Designing a nanobody against a Bacillales heme-binding protein

The target is a heme-binding protein from Bacillales: MRKLGLQTAKKLIDGAEQEARRIGVPMVITVVDDGGNLVAAHRMDDALLASVDISLNKAWTAVALKMSTAQLASEASTDGELYGIHATNHGRVVIFGGGIPLHQNGRIVGAVGVSGGSVNEDVQVAEAAVRVYEQLEASCGDGDSPKGEHA

The starting nanobody, numbered sequentially rather than by an antibody scheme, is: QVQLQESGGGLVQAGGSLRLSCAASGRTSSLNAMGWFRQAPGKEREFVTAIVWGDGRTNYADSVKGRFTISRDNAKNTAYLQMNSLKPEDTAVYYCAGLGIGSDMAEELIDYWGQGTQVTVSS

Here is the predicted structure of the unmutated complex.
């Protein structure tokens, strides 16, 4: 199992920044490892200051609860079983989208967190980072076998 | 209390396809993720694929990427595994697996197991 390192994190963030620029929304993009520890974070110019903490906590939440923060949002609604979970862990738990765990062979190896726009925009930018991760993982699985078509 | 029932296993020639199903019953609202593990004779059980129930995100073992596809039918509480380009190395008992919490498909964290279905790929 490959550990999520700085070089991978930078590539994920670059992909997320490209999407954020495309939609015109300045973001903070944070990558954490499987312990929820910061690996890298970028604050785009003019991104909200509050999004520095929020993006980190979105990534942390995704690792700590092993689910996307969008999924957690539905479970933490006033009618949901996990209502009130955002008050635990000294307020670190984020119950709205933009945090997504990263998997390798079924195991969580880290997460990405994005904050700066609407919840849907945050998720969209986070998904761009996830797509870069998936492309990198497909390349790594391309050992001695004849090259497949993954383009 | 979730029960998982696999179906769709069988014998197939190399290069062929099979589709497995896993139907969940009981307190299915407590499921967060479903997937498959497999165990070949004399080997440890290994992760194959999983789908997160709430958001539909999928992940795959390196050995099956590009050949296997997991999907779900929320109305039927059923996950499907489409296995294409089968190889003799894919011969194993395939176990449906379910998690009540999270999406980390570590074998030791799996809450619910199916009985298993045999897949045999002849050369």
């Amino acid at each position: 199992m490959r550990k999520l390192g700085l070089q991978t994190a930078k590539k994920l963030i670059d992909g997320a920044e490209q999407e954020a620029r495309r939609i015109g929304v300045p973001m903070v993009i944070t990558v954490v490892d499987d312990g929820g520890n910061l690996v890298a974070a970028h604050r785009m110019d003019d991104a909200l200051l509050a999004s520095v903490d929020i993006s980190l906590n979105k990534a942390w939440t995704a690792v700590a609860l092993k689910m996307s923060t969008a999924q957690l949002a539905s479970e933490a609604s006033t009618d949901g079983e996990l209502y009130g979970i955002h008050a635990t862990n000294h307020g670190r738990v984020v119950i709205f989208g933009g945090g997504i765990p990263l998997h390798q062979n079924g195991r969580i190896v880290g997460a990405v967190g994005v904050s700066g726009g609407s919840v849907n925009e945050d998720v969209q930018v986070a998904e761009a980072a996830v797509r870069v991760y998936e492309q990198l993982e497909a390349s790594c699985g391309d050992g001695d076998s004849p090259k497949g078509e993954h383009a | 209390q979730v029960q998982l029932q696999e179906s769709g296993g069988g014998l197939v020639q190399a290069g062929g396809s099979l589709r497995l199903s896993c139907a969940a019953s009981g307190r299915t609202s407590s499921l967060n993720a479903m997937g498959w593990f497999r165990q070949a004779p004399g080997k440890e059980r290994e992760f194959v694929t999983a789908i997160v129930w709430g958001d539909g995100r999928t992940n795959y073992a390196d050995s099956v990427k590009g050949r296997f596809t997991i999907s779900r039918d929320n109305a039927k509480n059923t996950a499907y595994l489409q296995m294409n380009s089968l190889k003799p190395e894919d011969t194993a008992v395939y176990y449906c697996a379910g998690l009540g919490i999270g999406s980390d498909m570590a074998e030791e964290l799996i809450d619910y197991w199916g009985q298993g279905t045999q897949v045999t790929v002849s050369s």

All structures and outcomes here are computed, and none has been checked by experiment.

1. What does M105W do in the binder's CDR3, where methionine lies against target G106 and shares a backbone hydrogen bond with it? The mutation is predicted to improve binding, and this variant becomes the parent, the design that further mutations build on. Tryptophan makes the same contacts, so they do not explain the gain, though its broad ring may cover the glycine better.

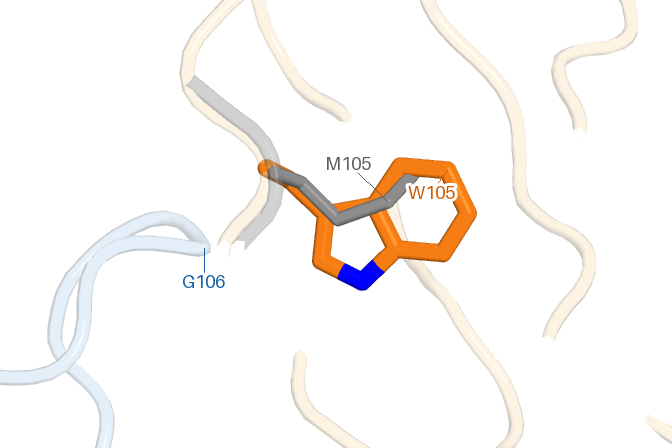
M105W beside target G106, with the old side chain in gray, the new one in orange and the target in blue. Here and below, any dashes link polar atoms that lie close in one sampled model; the discussion ignores those that don't recur across predictions.

2. How does I101F fare at a CDR3 position where isoleucine has no steady contact with the target? The modelled interaction gets stronger, and I101F joins M105W in the parent. Phenylalanine settles against target L65 and M67, probably because its ring reaches a hydrophobic patch that the shorter isoleucine cannot.

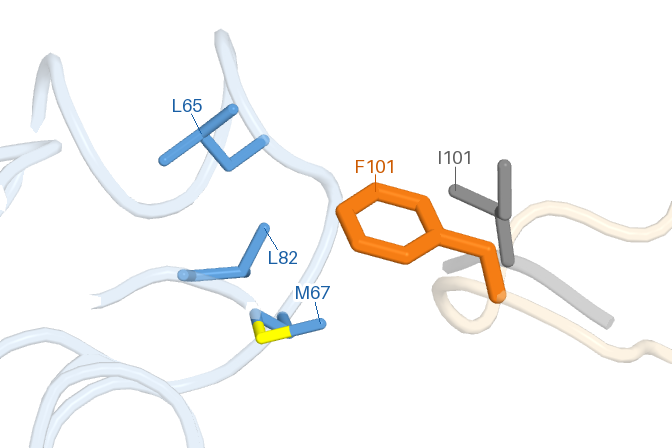
I101F with target L65, M67 and L82.

3. Binder A106, in CDR3, rests against target R107, so what follows from enlarging it with A106V? Predicted binding is about the same, and the parent keeps alanine. Valine also touches R107, and binder D104 gains a hydrogen bond to the backbone of target I108. There seems to be room for extra bulk here but little reward.

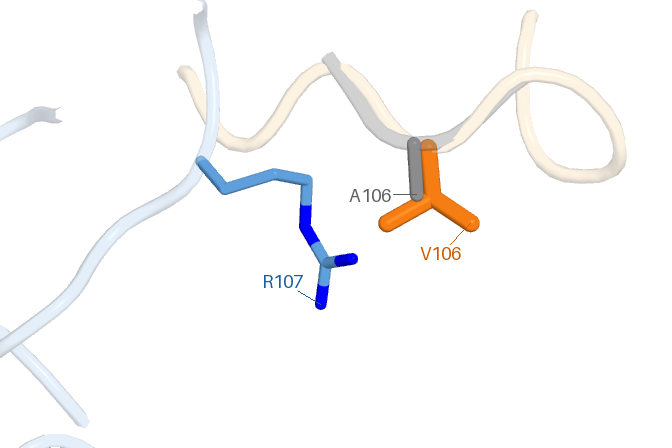
A106V next to target R107.

4. What happens with S103L, given that this CDR3 serine uses its backbone and its hydroxyl to hydrogen-bond with target H103 and the backbone of target K66? The mutation is predicted to destabilize the complex severely and is dropped. Leucine preserves the bonds made by the binder's backbone and leans on target K66 and M67, but the hydroxyl's bonds are gone. Hydrophobic contact apparently cannot replace them.

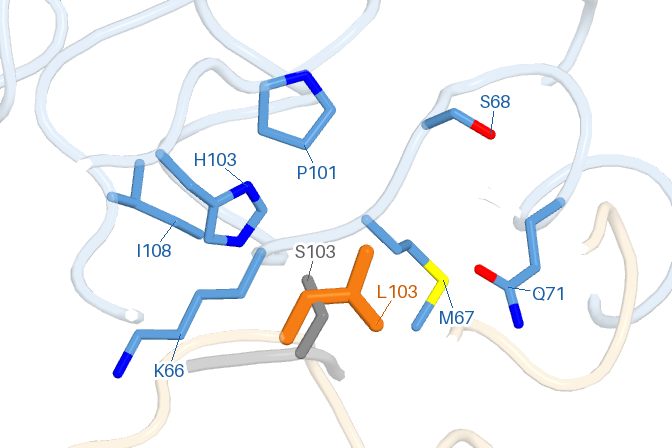
S103L among target residues including K66, M67 and H103.

5. In CDR3, D104 forms a salt bridge with target R107 and sits against target K66, R107 and I108; what is the effect of D104N? The modelled interaction gets much weaker, so aspartate stays. The variant cannot be placed reliably on the target, leaving its contacts unknown. Asparagine is nearly the same shape but neutral, which suggests that negative charge matters beside these basic target residues.

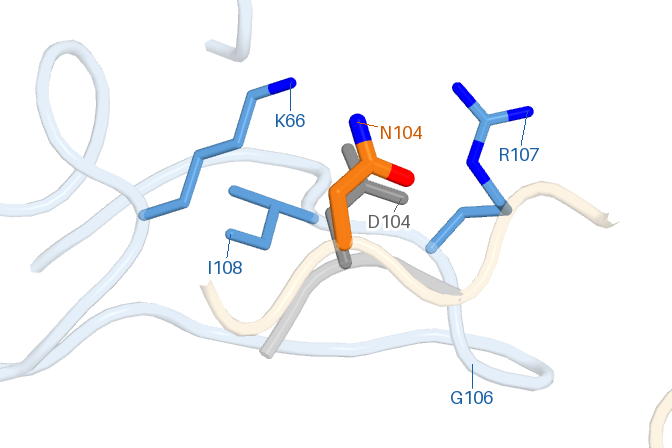
D104N laid onto the parent's pose, with target K66, R107 and I108.

6. What if D104Y puts an aromatic ring in place of that aspartate and its salt bridge to target R107? This is predicted to impair binding greatly, and the parent is unchanged. No trustworthy bound arrangement emerges. Loss of the charge is a likely cause, and tyrosine's bulk may add to the cost.

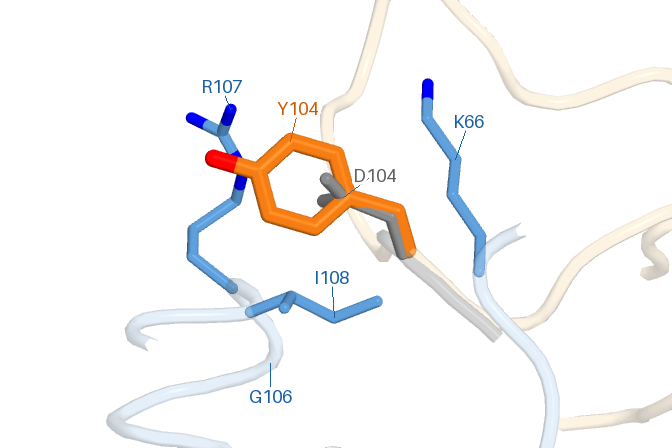
D104Y overlaid on the parent's pose, near target K66, R107 and I108.

7. How does D104E, a longer acid, compare with the aspartate lying against target K66, R107 and I108? The modelled interaction holds roughly steady, and the parent retains aspartate. Glutamate still touches R107 and I108 but loses the salt bridge and the contact with K66. A negative charge in this area may therefore count for more than one particular salt bridge.

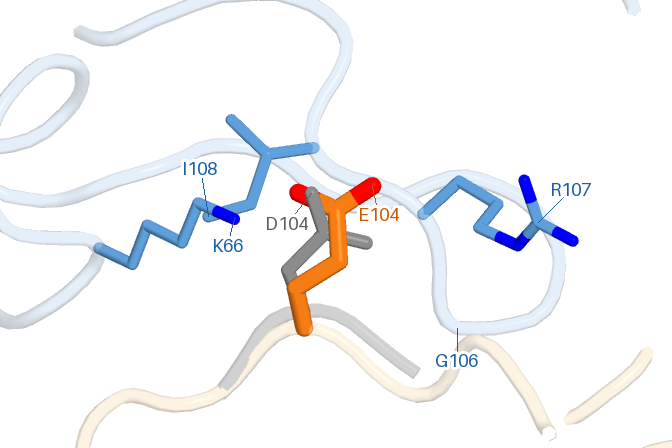
D104E with target K66, R107 and I108.

8. In CDR2, where N59 touches target H103, what comes of N59D? Predicted stability hardly moves, so the mutation is not carried forward. Aspartate stays against H103 and adds a hydrogen bond to the backbone of target G106, while binder L109 comes to rest on target K66. The cost of partly burying a charge might offset these additions.

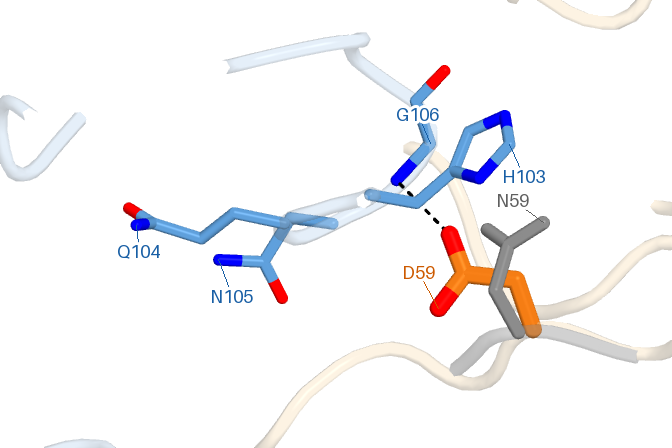
N59D beside target H103, Q104, N105 and G106.

9. What does F101Y change by adding a hydroxyl to the CDR3 ring that covers target L65 and M67? Binding is predicted to be much the same, and phenylalanine remains. Tyrosine keeps that packing and hydrogen-bonds to the backbone of L65. The ring probably does the useful work, with the new bond merely replacing one to water.

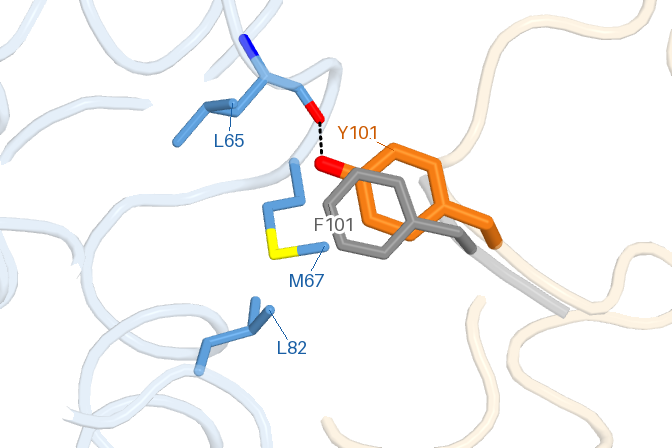
F101Y with target L65, M67 and L82.

10. Binder D104 touches the hydrophobic target residue I108 as well as pairing with target R107, so how does D104I fare? The complex is predicted to be far less stable, and the variant is set aside. Its position on the target is uncertain. A hydrophobic side chain seems to be no substitute for the acid, even with I108 close by.

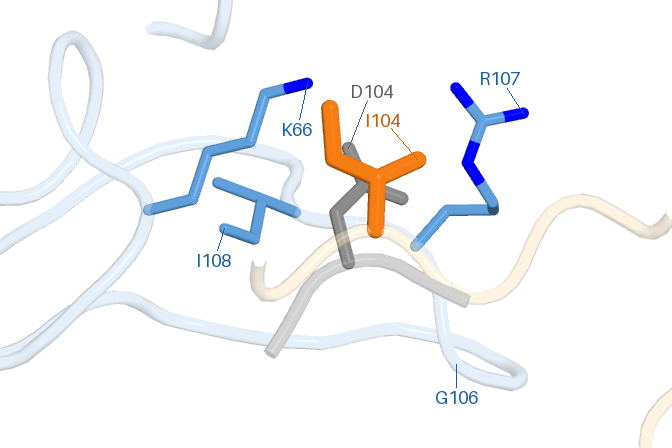
D104I placed on the parent's pose, with target K66, R107 and I108.

11. What results from S103I, which puts a branched hydrocarbon where the binder's serine hydrogen-bonds to target H103 and the backbone of target K66? The modelled interaction weakens sharply, and serine stays. Isoleucine contacts target M67, P101 and H103 and keeps its backbone bonds, but has no hydroxyl to offer. Binder R57 also stops packing against target I100, and binder D104 against target R107, hinting that the bulk disturbs neighbouring contacts.

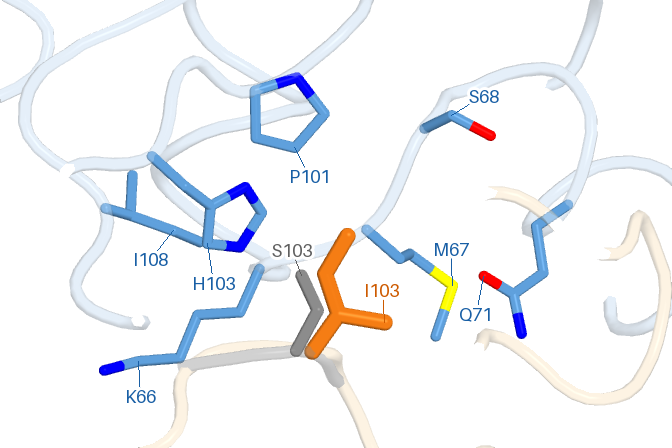
S103I among target residues including K66, M67, P101 and H103.

12. How does the complex respond to D104H, which swaps the binder's salt-bridge partner for target R107 for a polar ring? A large loss of binding is predicted, and the mutation is discarded. There is no dependable pose to inspect. Histidine can form hydrogen bonds but is neutral or positive, so the result fits a need for negative charge.

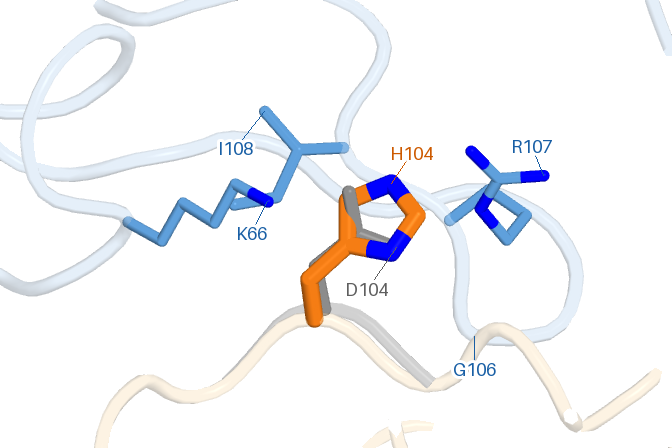
D104H laid onto the parent's pose, near target K66, R107 and I108.

13. Further along CDR3, L109 only grazes target K66; what does L109F do? It leaves predicted binding essentially level, and the parent keeps leucine. Phenylalanine likewise just brushes K66, although binder D55 gains a hydrogen bond to target S68. This position may be too peripheral for a larger ring to matter.

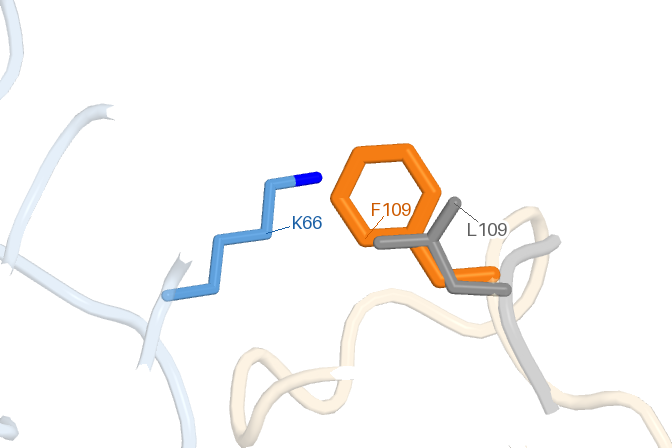
L109F next to target K66.

14. What is the effect of R57I in CDR2, where arginine lies against target I100 and forms a salt bridge with target E127? The mutation is predicted to impair binding, so arginine is retained. Isoleucine makes only glancing contact with target S68 and I100, while binder D55 picks up a hydrogen bond to S68. Arginine probably suits the site because it has both the reach for I100 and the charge for E127.

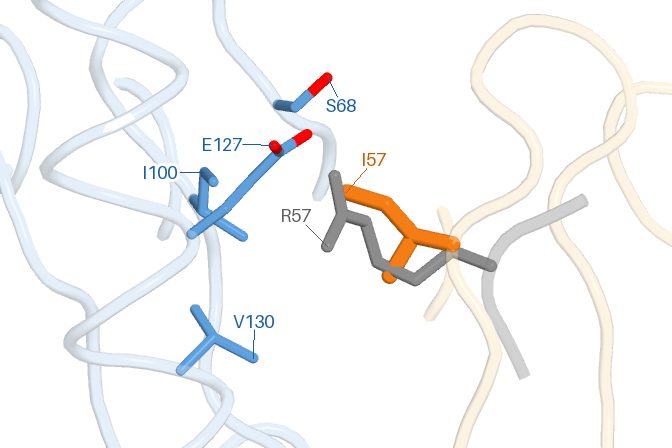
R57I with target S68, I100, E127 and V130.

15. What happens when S103T adds a methyl group to the binder serine that bonds with target H103 and the backbone of target K66? The modelled interaction is about as strong as before, and the parent stays as it is. Threonine reproduces serine's hydrogen bonds. Since it branches as isoleucine does, the comparison points to the hydroxyl, perhaps along with small size, as the feature that matters.

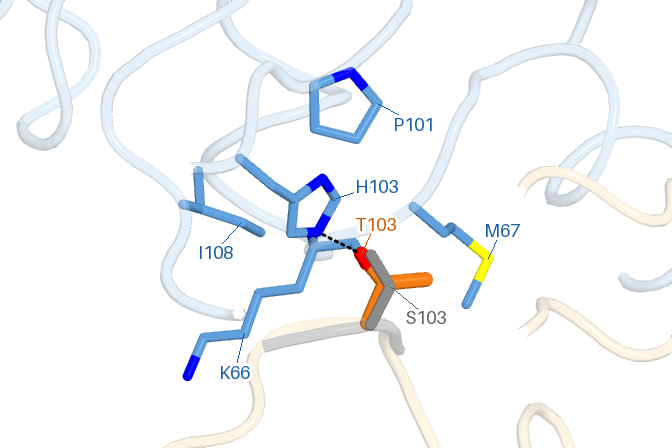
S103T among target residues including K66, M67 and H103.

16. How does D104A fare, trimming to a methyl group the binder side chain that meets target K66, R107 and I108? It is predicted to destabilize the complex greatly and is not kept. No bound structure can be assigned with confidence. Alanine is too small to crowd the site, so missing charge is the simplest explanation shared by all the non-acidic replacements.

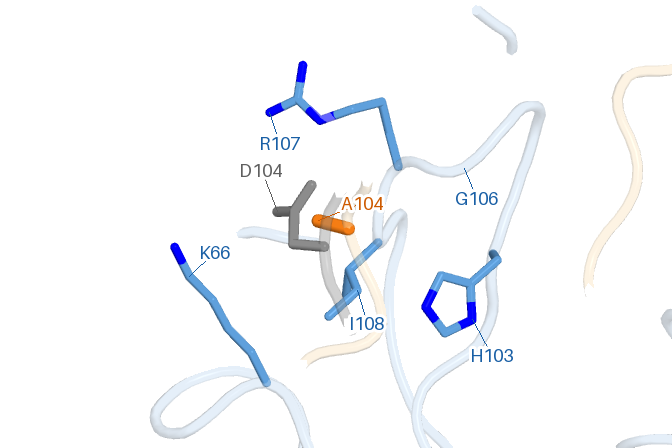
D104A overlaid on the parent's pose, with target residues including K66, R107 and I108.

The best design overall carries M105W and I101F: QVQLQESGGGLVQAGGSLRLSCAASGRTSSLNAMGWFRQAPGKEREFVTAIVWGDGRTNYADSVKGRFTISRDNAKNTAYLQMNSLKPEDTAVYYCAGLGFGSDWAEELIDYWGQGTQVTVSS

It is predicted to bind far better than the starting nanobody, with moderate confidence in the modelled interface.

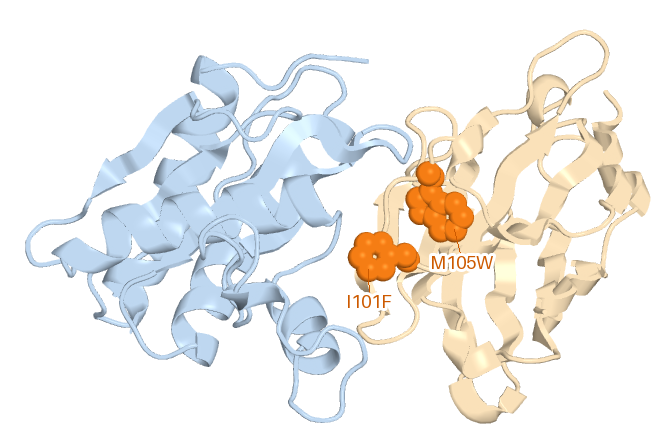
The whole final complex, with the target in pale blue, the binder in pale orange and the side chains from I101F and M105W as orange spheres.

The predictions favor a binder whose CDR3 joins aromatic packing to a precise polar core. Position 101 suits phenylalanine or tyrosine over target L65 and M67, and position 105 does better with tryptophan than methionine against target G106. Between them, position 103 calls for serine or threonine to hydrogen-bond with target H103 and the backbone of target K66. Position 104 calls for aspartate or glutamate near target R107. In CDR2, arginine at 57 is favored beside target I100 and E127.

The changes to avoid, according to the models, are removing the negative charge at binder position 104, replacing the hydroxyl at 103 with hydrophobic bulk and, less severely, exchanging R57 for a shorter nonpolar residue. Binder mutations N59D, A106V and L109F are tolerated without benefit, even though each brings a new hydrogen bond somewhere in the interface. On this target, an added contact does not by itself mean stronger predicted binding.